# Side-chain swaps in a minibinder for Galdieria proteasome assembly chaperone 4

Target, proteasome assembly chaperone 4 from Galdieria: MKALASSTVHMLQRHEFQETINEDVVFFEIVELTNSFYVWMGTETSLMKSLTAAFPVQSVPLHVTSTKLFGPNDVSEQLAERLALKYRCPFFISIGLDAQATEAFHLIEKKLFELLDSIRADNRVGKE

Starting design, a 63-residue minibinder: GKYVDIIVQLFIHLMKHHGKFSEKPMRRVLKKLGFSEEEQEEVIRRVKEYFKEEKKKKKKKKN

Modelled complex:
Amino acid sequence: MKALASSTVHMLQRHEFQETINEDVVFFEIVELTNSFYVWMGTETSLMKSLTAAFPVQSVPLHVTSTKLFGPNDVSEQLAERLALKYRCPFFISIGLDAQATEAFHLIEKKLFELLDSIRADNRVGKE
Amino acid sequence: GKYVDIIVQLFIHLMKHHGKFSEKPMRRVLKKLGFSEEEQEEVIRRVKEYFKEEKKKKKKKKN
């Protein structure tokens, strides 16, 4: 009997976006995990300075918890909490924005929500 | 329990795309997430098996 080990690799749906926000080129990586998401946002490839996890609280509706897994305090905790609350699933957030791009974080965050909504809409309209 | 699959997927992704993520950081993160010792060992085992199988595929392809 043959093992289908290669099938586990294609279960990860990766979405890559590049957006110009103000004067900055910002890269987004959104990875669909089992009933959850990993999101990286950065101005430089593969730069991960922190990691934050946020989880919906099952026993208390409309509440989430978050944990800084490593790295400095930054806006990723608040972002992860907002995402987990809105989409009601766990989120893992890493931010690699330089100082200039961080000044426009509210615009970058708005774009992220738009991209996530687009991914969700595509999943609903999908052929199946 | 249900988070083991998610964390395995996450760690595999981080190790493929973010370079220096390795076993010591994995154990630190697992402890912060509140995983039991058994769950920690299961996650690490599955991540290692993934990369072991990837290494086999690359060796076959080179031949």

The site lay mainly on the target's strands, where Val31, Leu33, Tyr38, Trp40, Phe55, Leu69, Phe70 and Phe92 offered a largely hydrophobic surface. It also included acidic Glu29 and the loop residues Thr34 and Met48. The binder met this surface with its first two helices and the loop between them.

All structures and binding effects described here were predicted by computation, not measured in a laboratory. Each candidate was built on and compared with the current lead, initially the starting design.

## 1. p.His18Ser + p.Lys57Ile

Binder His18, in the first helix, rested against target Met48, while Lys57, in the binder's third helix, had no stable target contact. The pair was predicted to be tolerated, and the current lead stayed unchanged. Ser18 only grazed Met48, suggesting that the histidine's contact contributed little in this design.

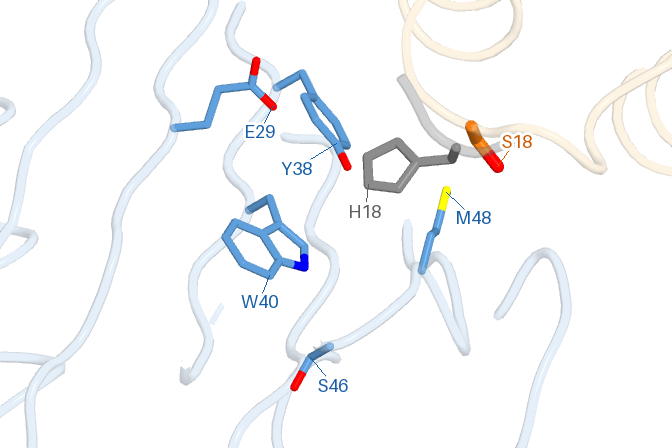
The p.His18Ser swap, with the old side chain in gray, the new in orange, and target Glu29, Tyr38, Trp40, Ser46 and Met48 in blue. Here and below, any dashes link polar atoms that lie close in one sampled model; the text counts only contacts that most of the models share.

## 2. p.Phe21Trp + p.Leu33Phe

Phe21, in the binder's loop, touched target Phe70, and binder Leu33, in the second helix, lay against target Phe55 and Leu69. This candidate was predicted to be damaging and was dropped. Trp21 still met Phe70, while Phe33 added target Ala53 and Phe92 to its partners. Either larger ring may have crowded the interface despite the added contacts.

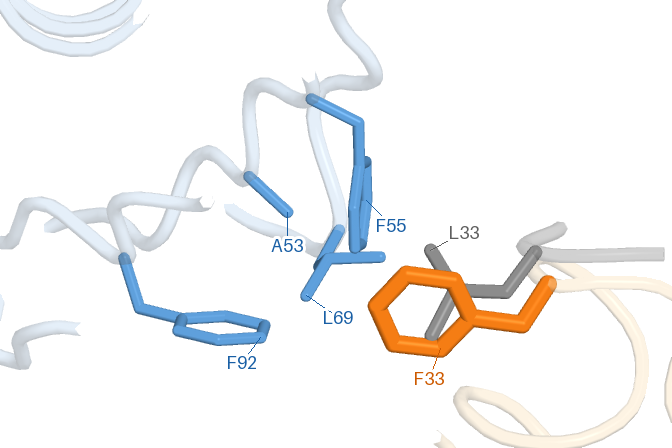
The p.Leu33Phe swap beside target Ala53, Phe55, Leu69 and Phe92.

## 3. p.Leu33Phe + p.Glu54Met

Binder Leu33, the partner of target Phe55 and Leu69, now changed alongside Glu54, a third-helix residue without lasting target contact. The swaps were predicted to be damaging and were not kept. Phe33 again reached target Phe92. Elsewhere, binder His18 gained a hydrogen bond to target Glu29, and binder Gln9 lost touch with target Leu33. As the swap shared with the previous candidate, Phe33 was the likeliest cause.

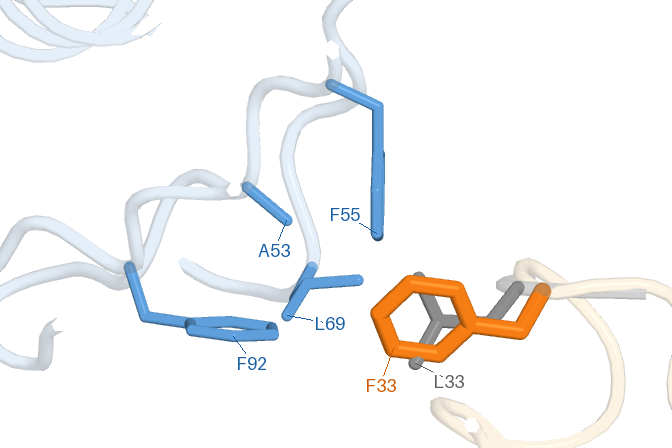
Target Ala53, Phe55, Leu69 and Phe92 around p.Leu33Phe.

## 4. p.Gln9Arg

Gln9, in the binder's first helix, touched target Leu12 and Leu33 and hydrogen-bonded to the backbone and side chain of target Thr34. Arginine was predicted to be damaging, so glutamine stayed. Arg9 lost the backbone bond and the Leu33 contact, and binder Ile6 parted from Thr34, although binder His18 gained contacts with target Glu29 and Tyr38. The shorter, neutral amide probably fitted the Thr34 loop better.

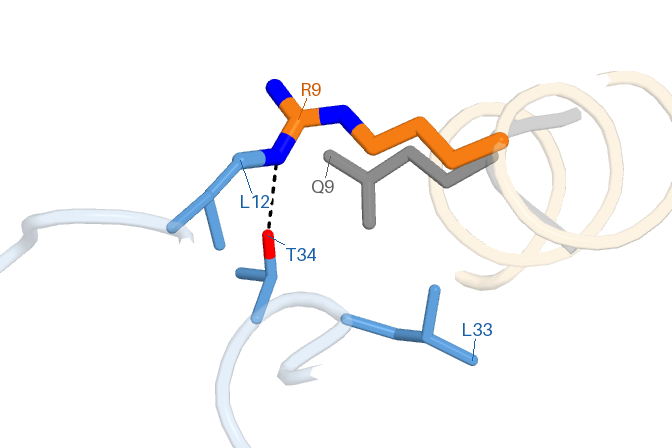
The p.Gln9Arg swap near target Leu12, Leu33 and Thr34.

## 5. p.Leu10Phe + p.Lys32Gln

Binder Leu10 sat against target Tyr38 and Phe92. In the second helix, Lys32 touched target Leu69 and hydrogen-bonded to the backbone of target Lys68. The combination was predicted to be severely damaging and was discarded. The binder could no longer be placed reliably, leaving no new contacts to interpret. Phenylalanine may have been too bulky at position 10, though Gln32 could also have contributed.

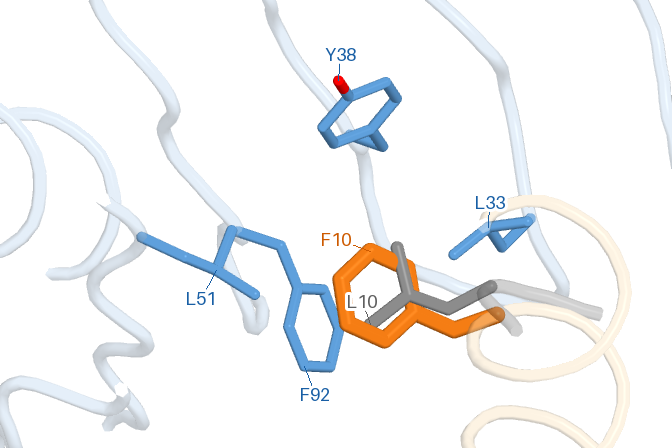
The p.Leu10Phe swap with target Leu33, Tyr38, Leu51 and Phe92.

## 6. p.Leu14Asn + p.Phe21Pro

Binder Leu14 contacted target Tyr38 and Met48, and binder Phe21 met target Phe70. Predicted to be highly damaging, these swaps were also dropped. No dependable model of the complex emerged. Asparagine would put a polar amide against a hydrophobic surface, while proline would remove an aromatic ring and constrain the loop. Either could explain the result.

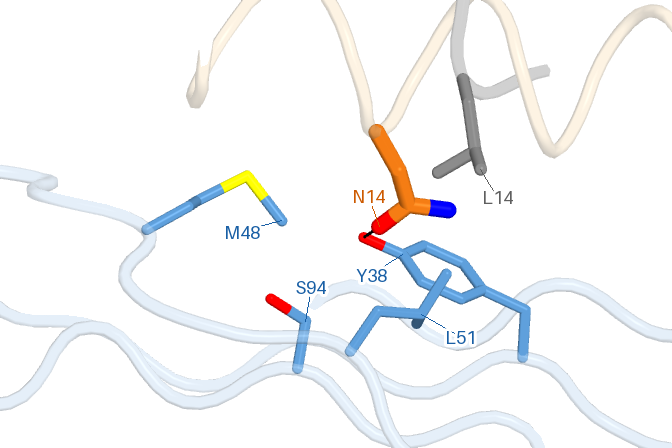
The p.Leu14Asn swap with target Tyr38, Met48, Leu51 and Ser94.

## 7. p.His13Val + p.Pro25Phe

Binder His13 hydrogen-bonded to target Glu29 and also touched Val31 and Tyr38. Pro25, in the binder's second helix, had no consistent partner. The pair was predicted to be advantageous and became the current lead. Val13 gave up Glu29 but kept the other contacts, and Phe25 reached target Phe70. The gain could have come from the new aromatic contact, from removing a helical proline, or from valine's nonpolar fit.

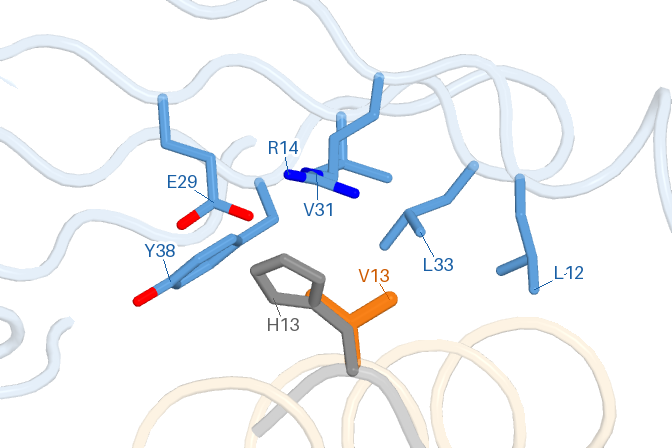
The p.His13Val swap among target Leu12, Arg14, Glu29, Val31, Leu33 and Tyr38.

## 8. p.His18Arg

In the new lead, binder His18 touched target Trp40, Ser46 and Met48, with hydrogen bonds to Tyr38 and the Ser46 backbone. Arginine was predicted to be tolerated but was not adopted. It kept Trp40 and Met48 and formed a salt bridge with target Glu29. The lost hydrogen bonds and the nearby positive charge of target Arg14 may have cancelled that benefit.

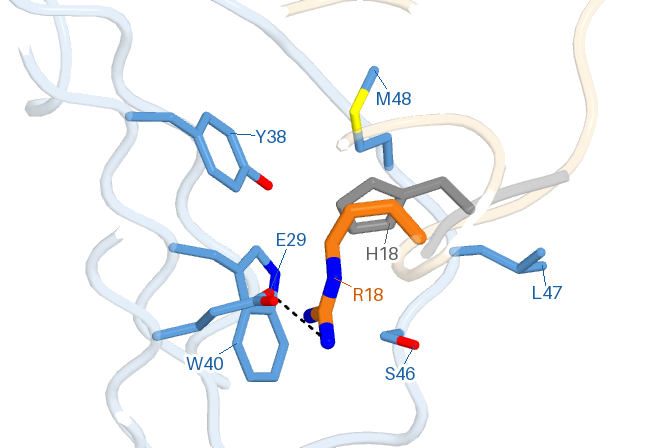
The p.His18Arg swap among target Glu29, Tyr38, Trp40, Ser46, Leu47 and Met48.

## 9. p.Tyr3Phe

Near the start of the binder's first helix, Tyr3 leaned on target Phe55. The swap was predicted to be neutral, and tyrosine remained. Phe3 made the same contact, implying that the hydroxyl group mattered little.

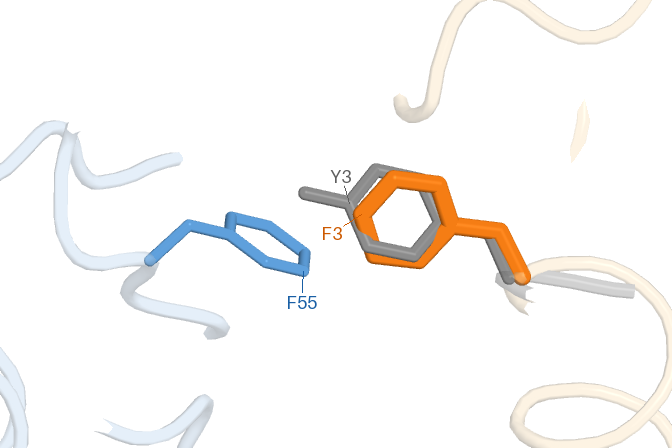
The p.Tyr3Phe swap beside target Phe55.

## 10. p.Lys2Arg

Binder Lys2 made no persistent contact with the target. Its replacement was predicted to be tolerated, leaving the current lead in place. Arg2 found no partner either, so this exchange of positive side chains probably left the interface undisturbed.

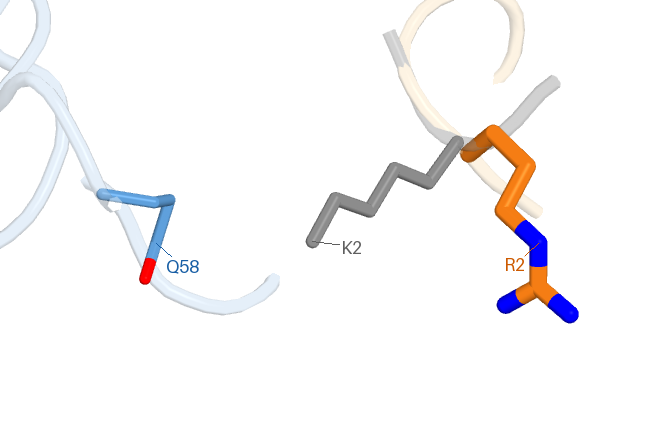
The p.Lys2Arg swap with target Gln58.

## 11. p.Gln9Met + p.Leu10Phe

Binder Gln9 hydrogen-bonded to target Thr34, and binder Leu10 nestled among target Leu33, Tyr38 and Phe92. Changing both was predicted to be severely damaging, and neither swap was kept. Met9 touched target Leu12, Leu33 and Thr34 without hydrogen bonding, Phe10 traded target Leu33 for Leu51, and binder Ile6 lost Thr34. Both the missing bonds and the added bulk were plausible causes, consistent with candidates 4 and 5.

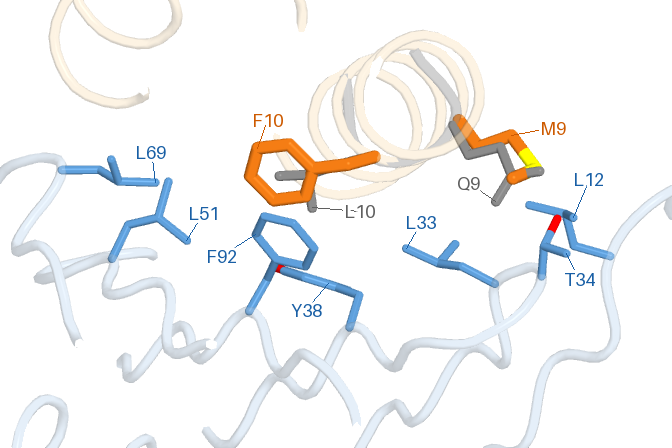
The p.Gln9Met + p.Leu10Phe swaps with target Leu12, Leu33, Thr34, Tyr38, Leu51, Leu69 and Phe92.

## 12. p.Tyr3Gln + p.Leu10Asn

Binder Tyr3 met target Phe55, while binder Leu10 contacted target Leu33, Tyr38 and Phe92. This candidate was predicted to be strongly damaging and was set aside. Its position on the target was too uncertain to assign contacts. Polar amides were probably poor substitutes at these hydrophobic patches, although the two effects could not be separated.

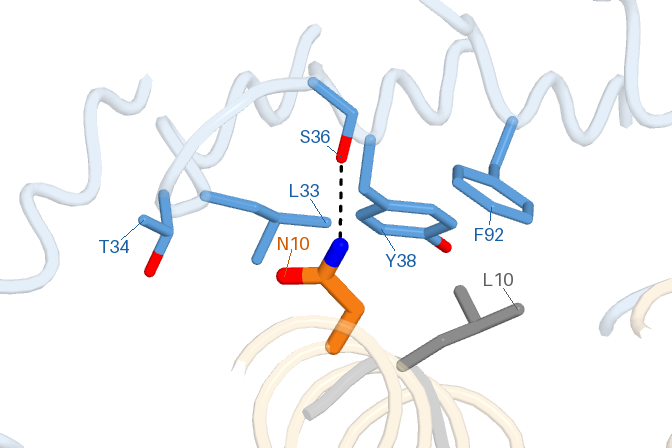
The p.Leu10Asn swap with target Leu33, Thr34, Ser36, Tyr38 and Phe92.

## 13. p.His18Tyr + p.Leu33Met

Binder His18 engaged target Tyr38, Trp40, Ser46 and Met48, and binder Leu33 touched target Phe55 and Leu69. Together the swaps were predicted to be damaging and were not carried forward. Tyr18 kept Met48 and the hydrogen bond to Tyr38, and gained target Leu47, but lost Trp40 and Ser46. Met33 extended to target Phe92, as Phe33 had. The cost may have lain in the lost contacts or in crowding at binder position 33.

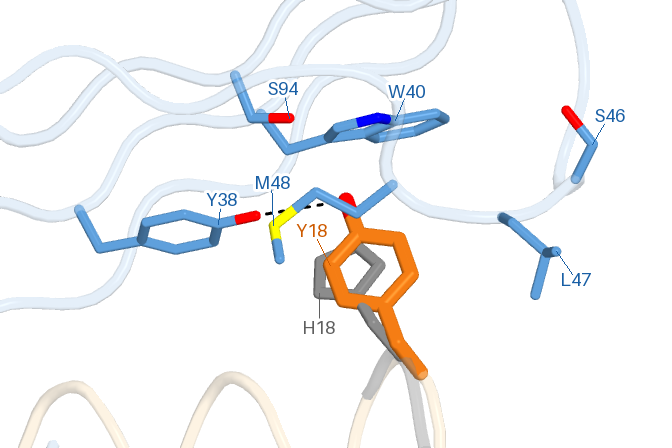
The p.His18Tyr swap among target Tyr38, Trp40, Ser46, Leu47, Met48 and Ser94.

## 14. p.His17Lys

His17, in the binder's first helix, touched target Arg14 and hydrogen-bonded to target Glu29. Lysine was predicted to be advantageous, and this candidate became the current lead. Lys17 formed a salt bridge with Glu29 and lay against target Trp40. It probably suited both neighbors, offering a full positive charge to the carboxylate and a hydrocarbon stem to the indole ring.

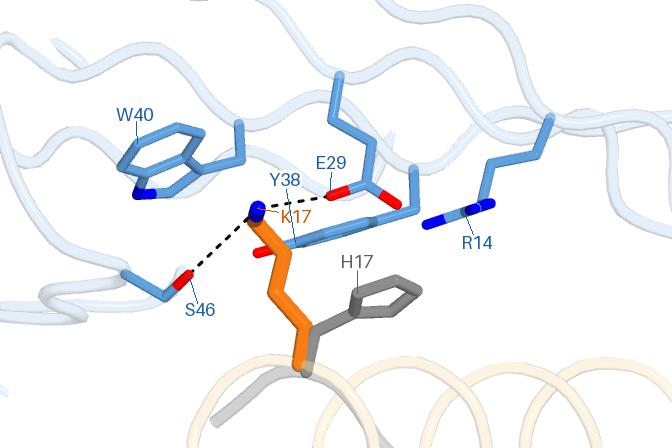
The p.His17Lys swap near target Arg14, Glu29, Tyr38, Trp40 and Ser46.

## 15. p.His18Phe + p.Glu49Leu

Binder His18 still touched target Trp40, Ser46 and Met48 and hydrogen-bonded to Tyr38 and the Ser46 backbone. Glu49, in the binder's third helix, had no regular target contact. The pair was predicted to be advantageous, and both swaps entered the current lead.

Phe18 gave up the hydrogen bonds and added target Leu47 while, unlike tyrosine, keeping Trp40 and Ser46. Binder Val13 lost target Tyr38, and binder Lys32 lost its bond to the target Lys68 backbone. Broader nonpolar packing by Phe18 was a plausible explanation. Leu49 did not engage the target, but an indirect effect through the binder's fold remained possible.

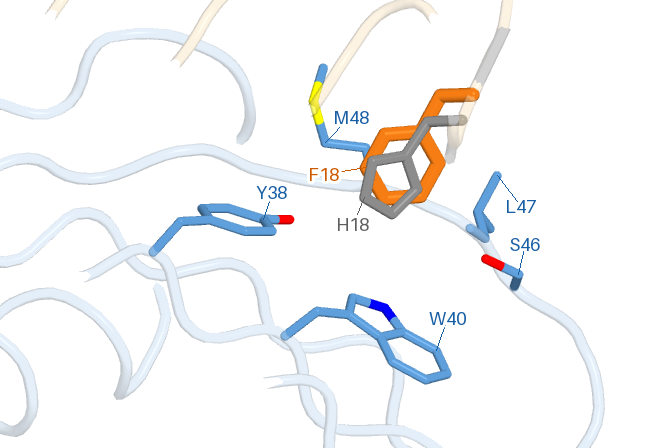
The p.His18Phe swap among target Tyr38, Trp40, Ser46, Leu47 and Met48.

## 16. p.Ile6Leu + p.Lys17Glu

Binder Ile6 touched target Thr34, Ser36 and Phe92, while binder Lys17 paired with target Glu29 and met Trp40. The swaps were predicted to be damaging, and the current lead stood. Leu6 exchanged Thr34 for target Leu33 and Pro90, and binder Lys57 gained a hydrogen bond to target Ser6. Glu17 formed a salt bridge with target Arg14 but lost Trp40 and sat close to negatively charged Glu29. Repulsion was a likely cause, although Leu6 may have contributed.

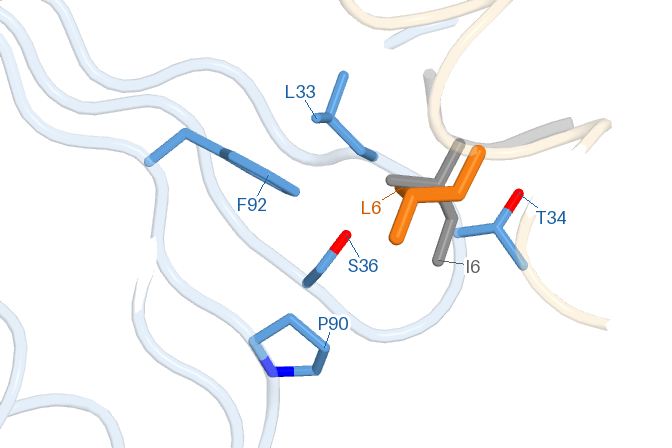
The p.Ile6Leu swap with target Leu33, Thr34, Ser36, Pro90 and Phe92.

## The resulting design

Candidate 15 was the best overall, with predicted binding far better than that of the starting design. It carried p.His13Val + p.His17Lys + p.His18Phe + p.Pro25Phe + p.Glu49Leu, and its interface was modelled with confidence.

Final sequence: GKYVDIIVQLFIVLMKKFGKFSEKFMRRVLKKLGFSEEEQEEVIRRVKLYFKEEKKKKKKKKN

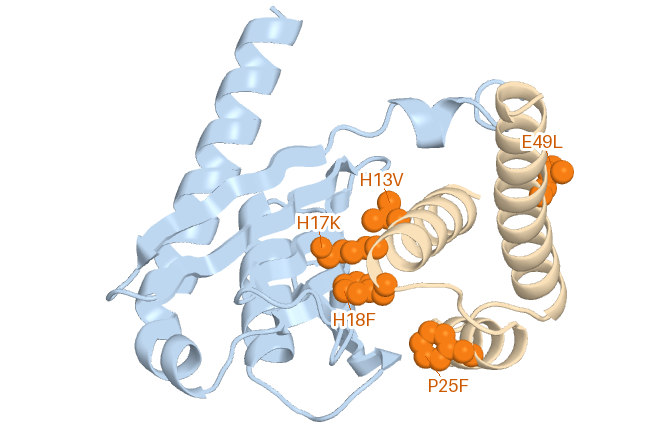
The whole final complex, with the target in pale blue, the binder in pale orange and side chains that differ from the start as orange spheres.

## What this target wants from a binder

The predictions favored a mostly hydrophobic first helix, with binder Ile6, Ile7 and Leu10 around target Phe92, binder Leu10 and Leu14 against target Tyr38, and binder Val13 on target Val31. Two polar binder residues complemented this face: Gln9, whose amide bonded to target Thr34, and Lys17, whose charge matched target Glu29. Lysine was the only improvement isolated by a single swap.

The favored design also placed binder rings Tyr3 on target Phe55, Phe18 by Trp40 and Met48, Phe21 on Met48 and Phe25 on Phe70. Its second helix covered target Leu69 with Val29, Lys32 and Leu33.

The predictions argued against arginine at binder position 9. On the evidence of paired swaps, they also disfavored methionine there, a polar residue at 14, a negative charge at 17, proline at 21, and larger or longer side chains at 33. Above all, they favored keeping a medium-sized aliphatic side chain at 10, since every candidate that replaced this leucine was predicted to bind far worse.